# Substitutions in a minibinder against an SRPBCC domain-containing protein

The target is an SRPBCC domain-containing protein from Bacteroidota.

Target sequence: MKKSDPPISVSIITQAPKAFIWKALTDLDTMKAWYFSNIDQFKAEVGSKSSFLVENEGRQFTHTWEVIEVTQEASITYTWNYPEYPGFAEVSFNITVIDEHTNKVTVSLVVLEDYPQDIPEFKRESCIGGWEYFMGRLNSFLNAQTT

Starting binder sequence: EKEEKLKEFLDLFESELEAIERAIERFAKNPNPDEEDLKSLLSFLSWALKQMIKDFERIEAFFFSN

Predicted structure:
């Protein structure tokens, strides 16, 4: 993933209310159900930090987050980096009203500093796959709560 | 209650398969893939399949925990 690449963006459409979507994006126990089960801590407050390890294919990825923007029931942005590697990004979740009963949830990842080009997990296509996977799980989680 | 849990699992499983299918389709559409493109796909598939196995283990425990 490179700073020169366009942002990665993945959207889902849901009939879940904004308050429900917001809880899924910001409540630690709920995030552990669809997102990462081992998130150590999370608060939807600017300056809140998270740090948790994911291992894949013999490589370690200590996810390091800091919340930098919060707009209640509308958007949250946090930084995304790993101490094991160079690279730095911002990830935003945005809730957009489509109509009276329908909302769109979009995750956007913007690379601010290039990631290593020789690590498979940091290739753009792998990252897109990962976000599509997570957003599919979020959509399933939201549907289970509304049906 | 068992019918509800099965429906939730099947919906989750279908969404996971769709993400895998999209990743494979993007790789197949690459006209000149290199070794790093293949490693990237395999790395994602390996990770996703491990998560899906965990999901299966949870549903098995629910249905077969008598």
């Amino acid at each position: 993933m490179k700073k020169s690449d366009p942002p990665i963006s993945v959207s889902i459409i849901t009939q879940a209310p904004k308050a429900f979507i917001w809880k899924a994006l910001t409540d630690l126990d709920t995030m552990k159900a669809w997102y990462f089960s081992n998130i150590d801590q999370f608060k939807a407050e600017v300056g809140s930090k998270s740090s948790f390890l994911v291992e894949n294919e013999g490589r370690q990825f200590t996810h390091t987050w800091e919340v930098i923007e919060v707009t209640q029931e509308a958007s949250i942005t946090y930084t995304w980096n790993y101490p094991e590697y160079p690279g730095f990004a911002e990830v935003s979740f945005n809730i957009t009203v489509i109509d009276e009963h329908t909302n769109k949830v979009t995750v956007s990842l913007v690379v601010l500093e290039d990631y290593p080009q020789d690590i498979p997990e940091f290739k753009r296509e792998s990252c897109i796959g990962g976000w599509e996977y997570f957003m599919g799980r979020l959509n399933s989680f939201l549907n289970a709560q509304t049906t | 209650e068992k019918e509800e849990k099965l429906k939730e699992f099947l919906d989750l499983f279908e969404s996971e398969l769709e993400a895998i299918e999209r990743a494979i389709e993007r790789f197949a559409k690459n006209p000149n893939p290199d070794e790093e493109d293949l490693k990237s796909l395999l790395s994602f598939l390996s990770w996703a399949l491990k998560q899906m196995i965990k999901d299966f283990e949870r549903i098995e425990a629910f249905f077969f925990s008598n």

All structures and effects on binding described here are computed predictions, not measurements.

## R22V, S43R and A48W

The starting binder is the first template, the best design so far. Its Arg22 forms a salt bridge with target Glu132, Ser43 hydrogen-bonds to target Asn56 and Glu121, and Ala48 lies against target Tyr133. The candidate scores far below the template and cannot be placed reliably on the target. Crowding at 43 and 48 or the missing charge at 22 could be responsible.

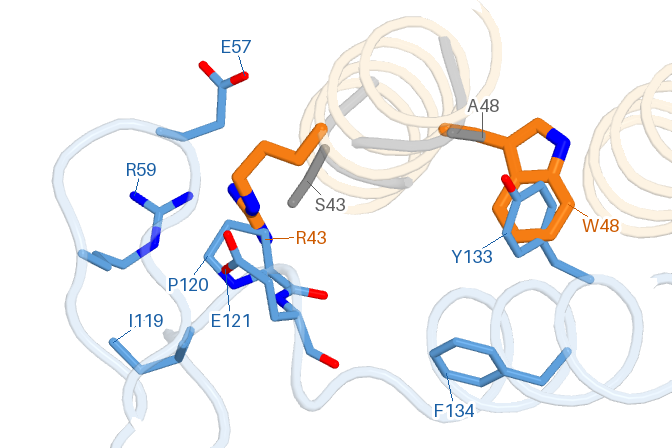
S43R and A48W laid onto the template's pose near target Glu121 and Tyr133, with old side chains gray, new ones orange and target residues blue. These views use one predicted model apiece and draw its polar contacts as dashes; the discussion ignores those that don't recur across predictions.

## D11Y

Asp11, in the binder's first helix, only grazes target Ser140. Tyrosine leaves the score essentially unchanged and is not kept. Binder Leu12 gains a backbone hydrogen bond to that serine, but the new ring makes little contact, suggesting a peripheral position.

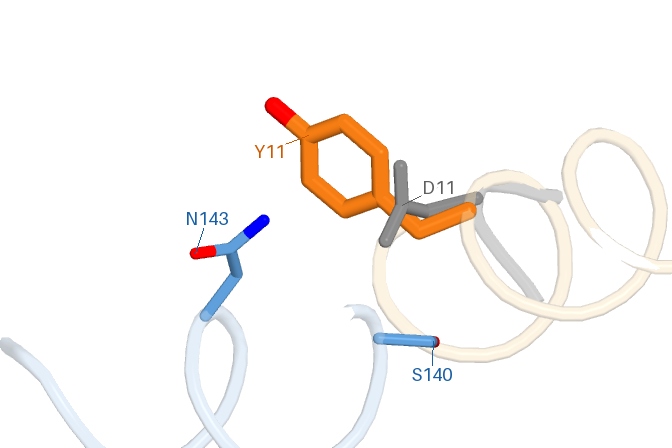
D11Y beside target Ser140 and Asn143.

## R26T, E36S and S43Y

Binder Arg26 pairs with target Glu125 and Glu132 and rests on Ile128. The binder's Glu36 brushes target Asp118 and Lys123, while its Ser43 bonds to target Asn56 and Glu121. This candidate is far inferior by the score, with no dependable binding mode. Lost salt bridges at 26 and excess bulk at 43 are both plausible causes.

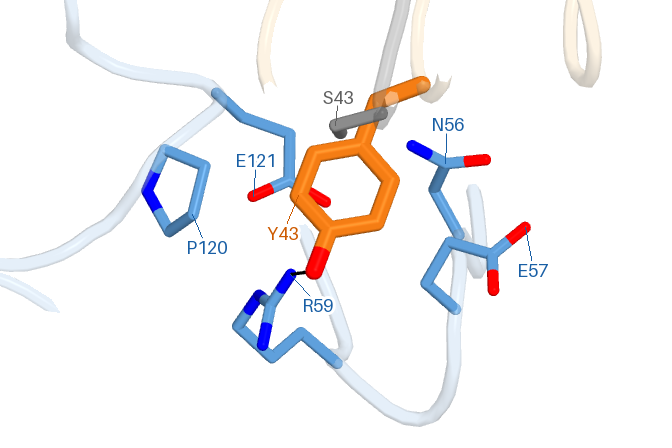
S43Y among target Asn56, Pro120 and Glu121.

## F44Y

Phe44, in the binder's second helix, covers target Gly129, Gly130 and Tyr133. The candidate scores about level with the template, which stays. Tyr44 contacts target Ser126 and Gly129 and hydrogen-bonds to the latter's backbone. Glycines leave a helix surface open, and either flat ring appears able to lie there.

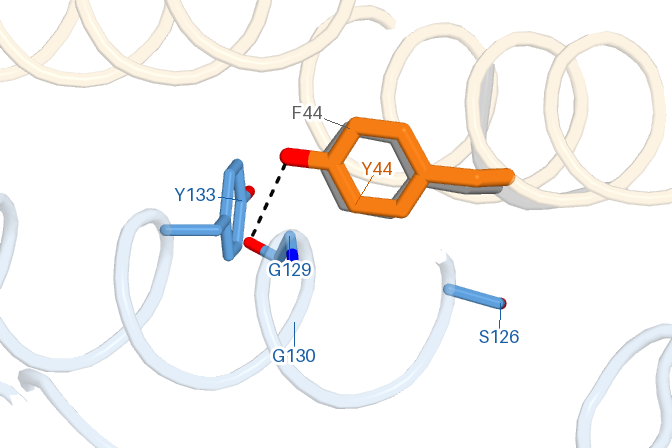
F44Y against target Ser126, Gly129, Gly130 and Tyr133.

## F44Y and D55G

The same ring substitution over the target glycines is combined with removal of binder Asp55, a salt-bridge partner of target Arg137. The pair is expected to hurt binding severely, and no reliable complex emerges. Because F44Y alone is neutral, suspicion falls on D55G, which deletes a charge pair and may destabilize the second helix.

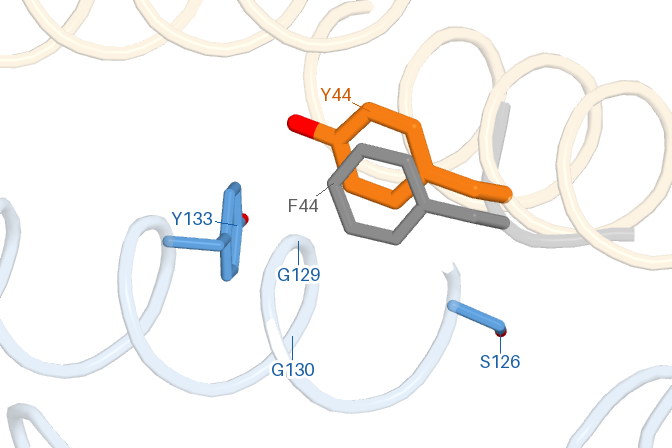
F44Y laid onto the template's pose near target Gly129, Gly130 and Tyr133.

## R26H and K50L

Both binder residues form salt bridges, Arg26 with target Glu125 and Glu132, and Lys50 with target Glu57. The candidate falls far below the template in score, and its placement is uncertain. Histidine is shorter and mostly neutral and leucine is uncharged, so poorer pairing with these glutamates is a likely cause.

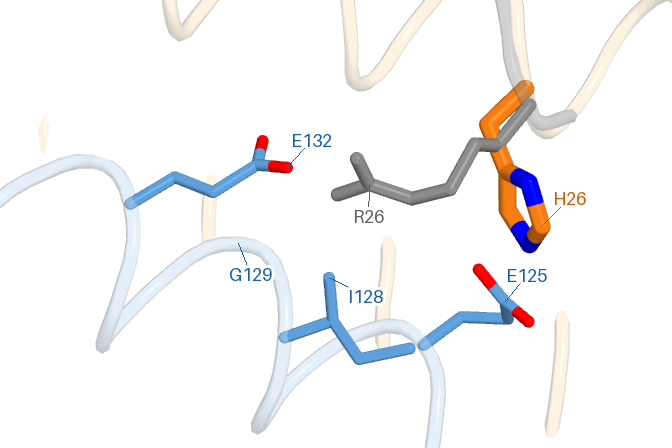
R26H laid onto the template's pose near target Glu125, Ile128 and Glu132.

## E60V

Glu60, late in the binder's second helix, has no persistent contact with the target. The candidate scores above the template and replaces it. Val60 makes no lasting contact either, although binder Ser46 now packs against target Glu57. The contacts do not readily explain the gain.

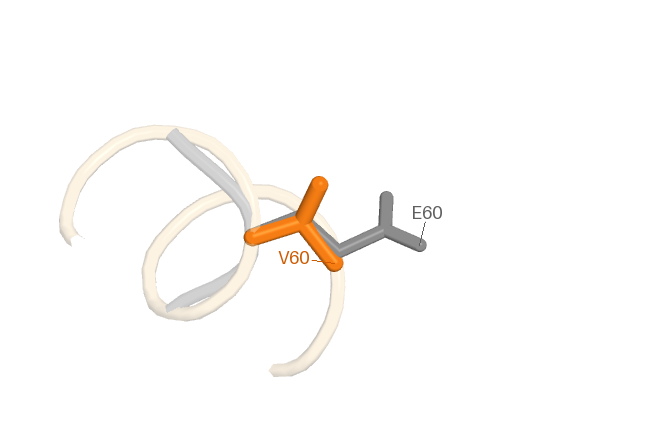
E60V, with no target residue near enough to be drawn.

## W47F, K50Y and Q51I

Binder Trp47 lies against target Asn56, Tyr133 and Phe134. Nearby on the binder, Lys50 pairs with target Glu57 and Gln51 touches target Tyr133. The candidate is inferior by the score and is dropped.

Phe47 keeps both aromatic contacts and makes a backbone hydrogen bond to target Asn56, and Ile51 still meets target Tyr133. However, Tyr50 finds no stable partner, and binder Ser46 loses its hydrogen bond to target Glu57. Losing these polar links to the target loop may outweigh new contacts at binder Ser43 and Ala48.

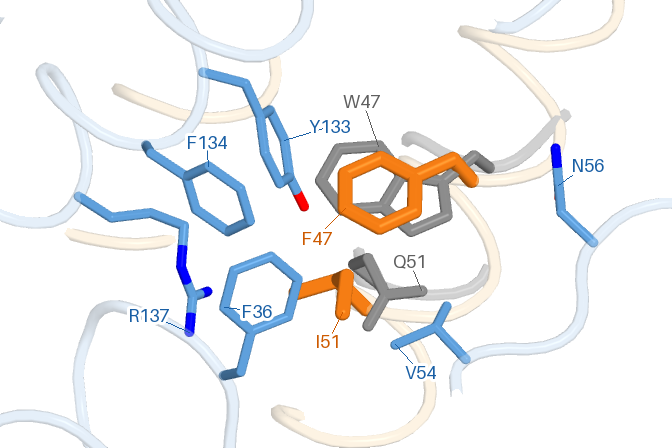
W47F and Q51I near target Asn56, Tyr133 and Phe134.

## S40Q and F44S

Binder Ser40 hydrogen-bonds to the backbone of target Pro120 and touches Lys123, while binder Phe44 covers the target glycines. The substitutions are expected to hurt greatly, and the binder has no well-defined position. Serine probably cannot fill the space the ring leaves, and glutamine may be too long for the backbone bond.

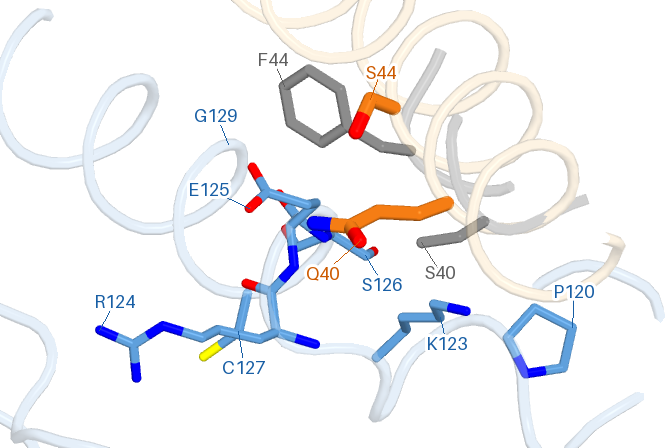
S40Q and F44S laid onto the template's pose near target Pro120, Lys123 and Gly129.

## R22K

In the current template, Arg22 touches target Glu132 without a salt bridge. Lysine makes no appreciable difference to the score and is not adopted. It keeps that contact, and binder Asp11 gains a hydrogen bond to target Ser140. Either long, positive side chain seems adequate here.

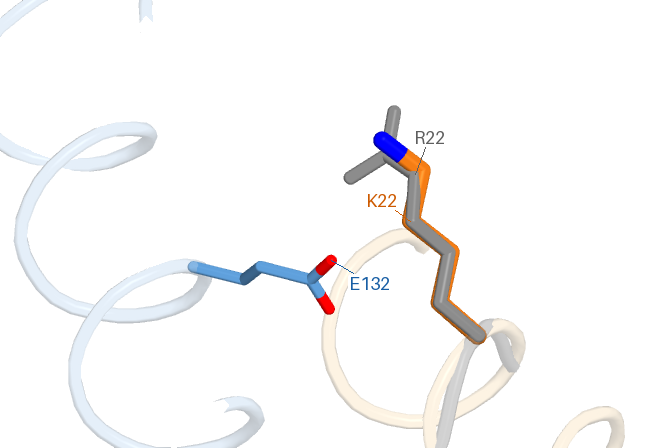
R22K beside target Glu132.

## E16D and S40D

Binder Glu16 packs against and hydrogen-bonds to target Tyr133 and forms a salt bridge with Arg137. Binder Ser40 bonds to the backbone of target Pro120. The candidate scores far below the template.

Asp16 preserves the same kinds of contact, while Asp40 trades the backbone bond for a salt bridge with target Lys123. Contacts also shift along the binder's first helix: Glu8 moves from target Ala144 to Phe141, Ser15 moves from target Gly136 to Arg137, and Arg26 leaves target Ile128. Either substitution may seat the binder less well, and the added salt bridge evidently does not compensate.

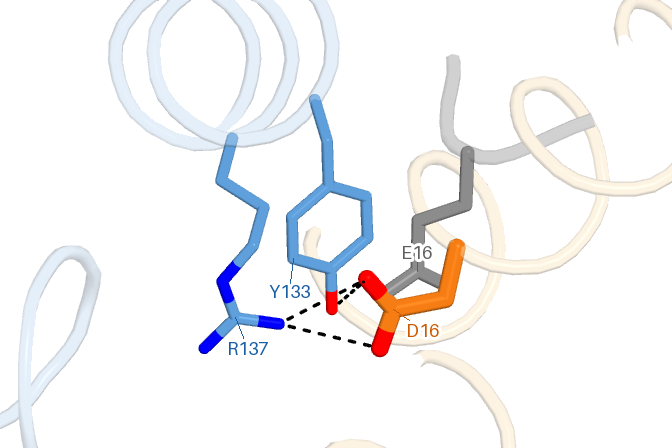
E16D with target Tyr133 and Arg137.

## E16D, F44D and R58L

In the binder, Glu16 engages target Tyr133 and Arg137, Phe44 covers the target glycines, and Arg58 sits near the like charge of target Arg137. By the score this combination is much inferior, and it yields no trustworthy complex. Burying aspartate in place of a nonpolar ring is probably costly, though its effect is not isolated.

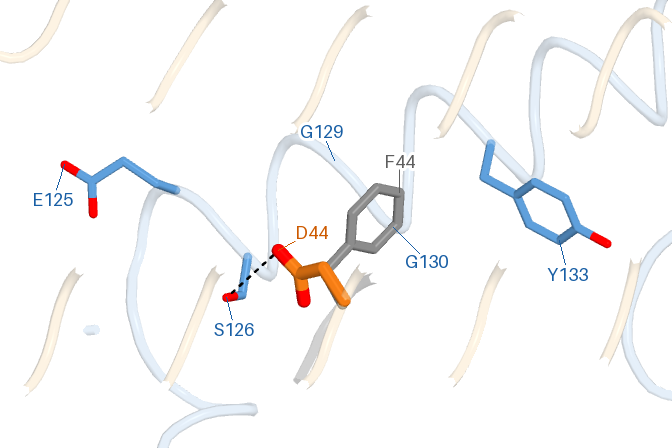
F44D near target Glu125, Gly129, Gly130 and Tyr133.

## E36D and S43A

In this template, Glu36 forms a salt bridge with target Lys123, and Ser43 hydrogen-bonds to target Asn56 and Glu121. The candidate is superior by the score and becomes the template.

Asp36 scarcely reaches the lysine. Ala43 retains a backbone hydrogen bond to target Asn56 and fits against Pro120 and Glu121, and binder Lys50 gains a hydrogen bond to target Asn56. A small, helix-favoring residue may suit position 43, consistent with the poor candidates carrying arginine or tyrosine there, but the credit cannot be divided between the two substitutions.

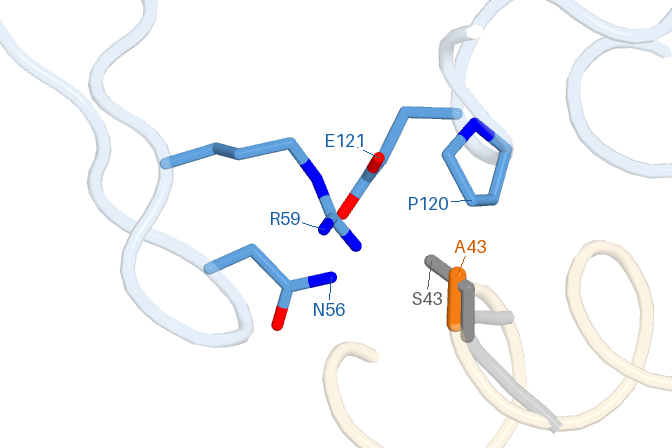
S43A among target Asn56, Pro120 and Glu121.

## F44M and K50M

Binder Phe44 rests on target Gly129, Gly130 and Tyr133, and binder Lys50 now bonds to target Asn56. The methionines are expected to hurt substantially, leaving no credible bound arrangement. Methionine offers neither a flat ring nor a charged hydrogen-bond donor, and either absence could matter.

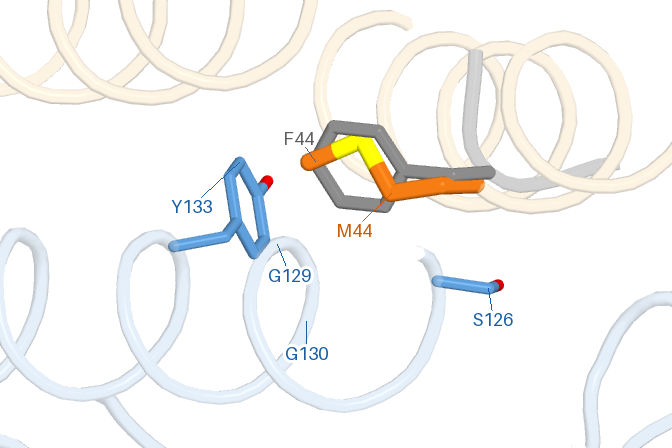
F44M against target Gly129, Gly130 and Tyr133.

## F44Q and R58D

These substitutions replace the binder's ring over the target glycines and its positive charge near target Arg137. The score drops far below the template's, and the docking is unresolved. Aspartate should ease the charge repulsion, so loss of the ring is the likelier cause, although aspartate is also a poor helix former.

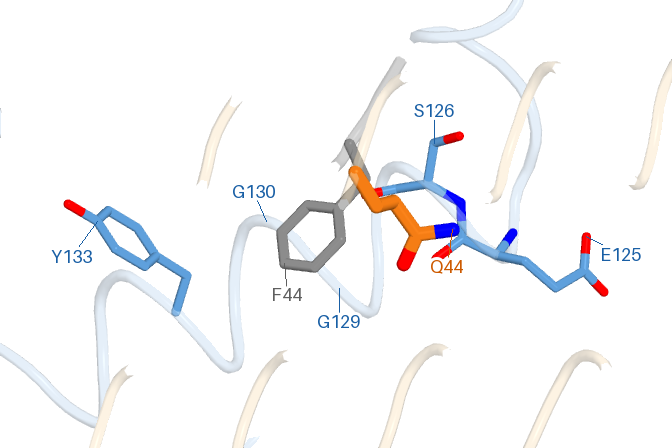
F44Q near target Ser126, Gly129, Gly130 and Tyr133.

## E16Y

Binder Glu16 links target Tyr133 and Arg137 through a hydrogen bond and a salt bridge. This single substitution is far inferior by the score and gives no reliable placement. Tyrosine cannot supply the negative charge, and its ring probably crowds the site.

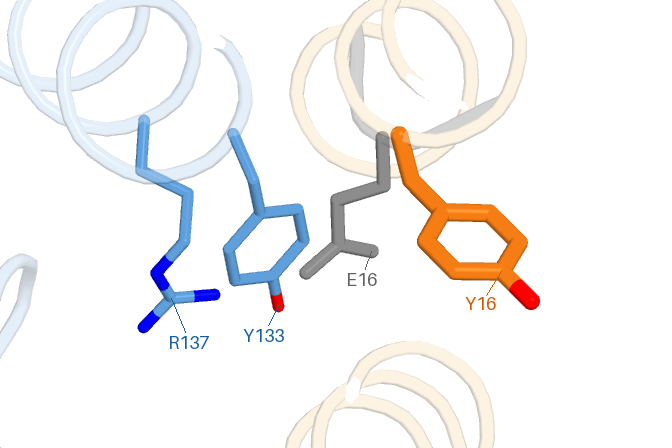
E16Y with target Tyr133 and Arg137.

## R22K, P33A and R58E

In the binder, Arg22 touches target Glu132, Pro33 sits in the loop between the helices without a regular target partner, and Arg58 lies near target Arg137. Together the substitutions are expected to help, and all are carried into the template.

Lys22 only skims target Glu132, and neither Ala33 nor Glu58 holds a target contact. Elsewhere in the binder, Phe44 gains contact with target Ser126, Met52 reaches target Tyr133, and Ser40 loses a bond to the backbone of target Ser126. Since R22K alone is neutral on an earlier template, relief of repulsion at 58 is a plausible reason, but the loop substitution may contribute.

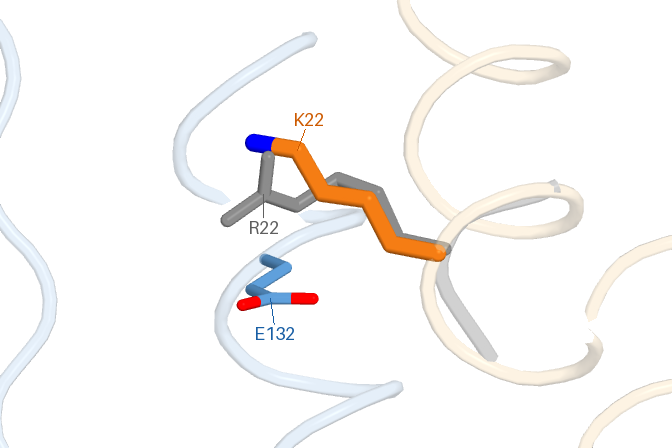
R22K next to target Glu132.

## R26L

Binder Arg26 bridges target Glu125 and Glu132 while lying across Ile128. With leucine, the candidate scores far below the template. Leu26 has no sustained target contact, binder Ser15 loses its bond to target Ser140, and binder Trp47 leaves target Asn56. A regained salt bridge between binder Lys50 and target Glu57 does not make up for this. Arginine's reach and charge appear to anchor this end of the first helix, consistent with the threonine and histidine candidates.

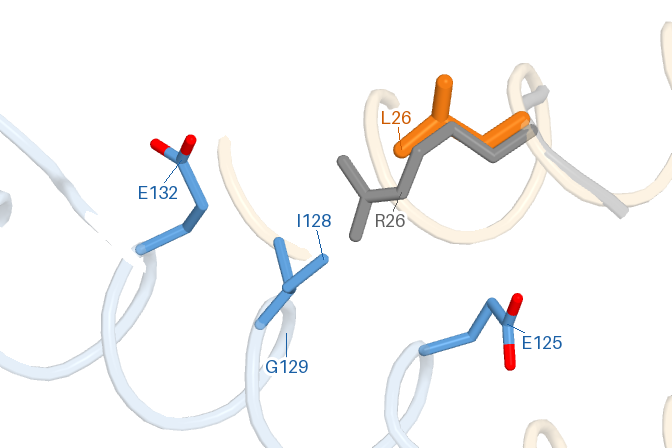
R26L near target Glu125, Ile128 and Glu132.

## The design with R22K, P33A, E36D, S43A, R58E and E60V

The best design carries these six substitutions. It scores far above the starting binder, and its interface is predicted with confidence.

Final binder sequence: EKEEKLKEFLDLFESELEAIEKAIERFAKNPNADEDDLKSLLAFLSWALKQMIKDFEEIVAFFFSN

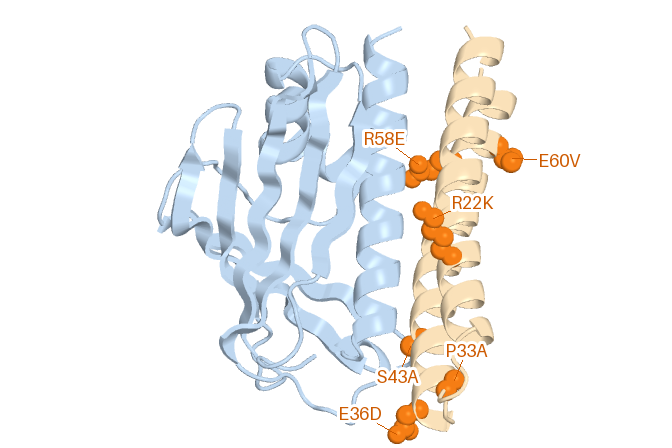
The final complex, with the target pale blue, the binder pale orange and side chains that differ from the start as orange spheres.

The predictions favor a binder that surrounds target Tyr133, here with Glu16, Ala19, Phe44, Trp47, Ala48, Gln51 and Met52. Binder position 44 does best with a flat ring, phenylalanine or tyrosine, over the target glycines. Complementary charges flank this core. The clearest cases are binder Glu16 facing target Arg137 and binder Arg26 facing target Glu125 and Glu132, with less direct support for binder Asp55, also facing target Arg137.

Combined substitutions suggest, more tentatively, that the binder is best served by serine at 40, small residues at 43 and 48, lysine at 50 near target Asn56 and Glu57, and no positive charge at 58. Its positions 11 and 22 tolerate the single substitutions tried, and valine is favored at 60 for unclear reasons. The changes to avoid, as predicted, are removing the ring at 44, giving up the charges at 16, 26 or 55, and adding bulk where the second helix lies close to the target.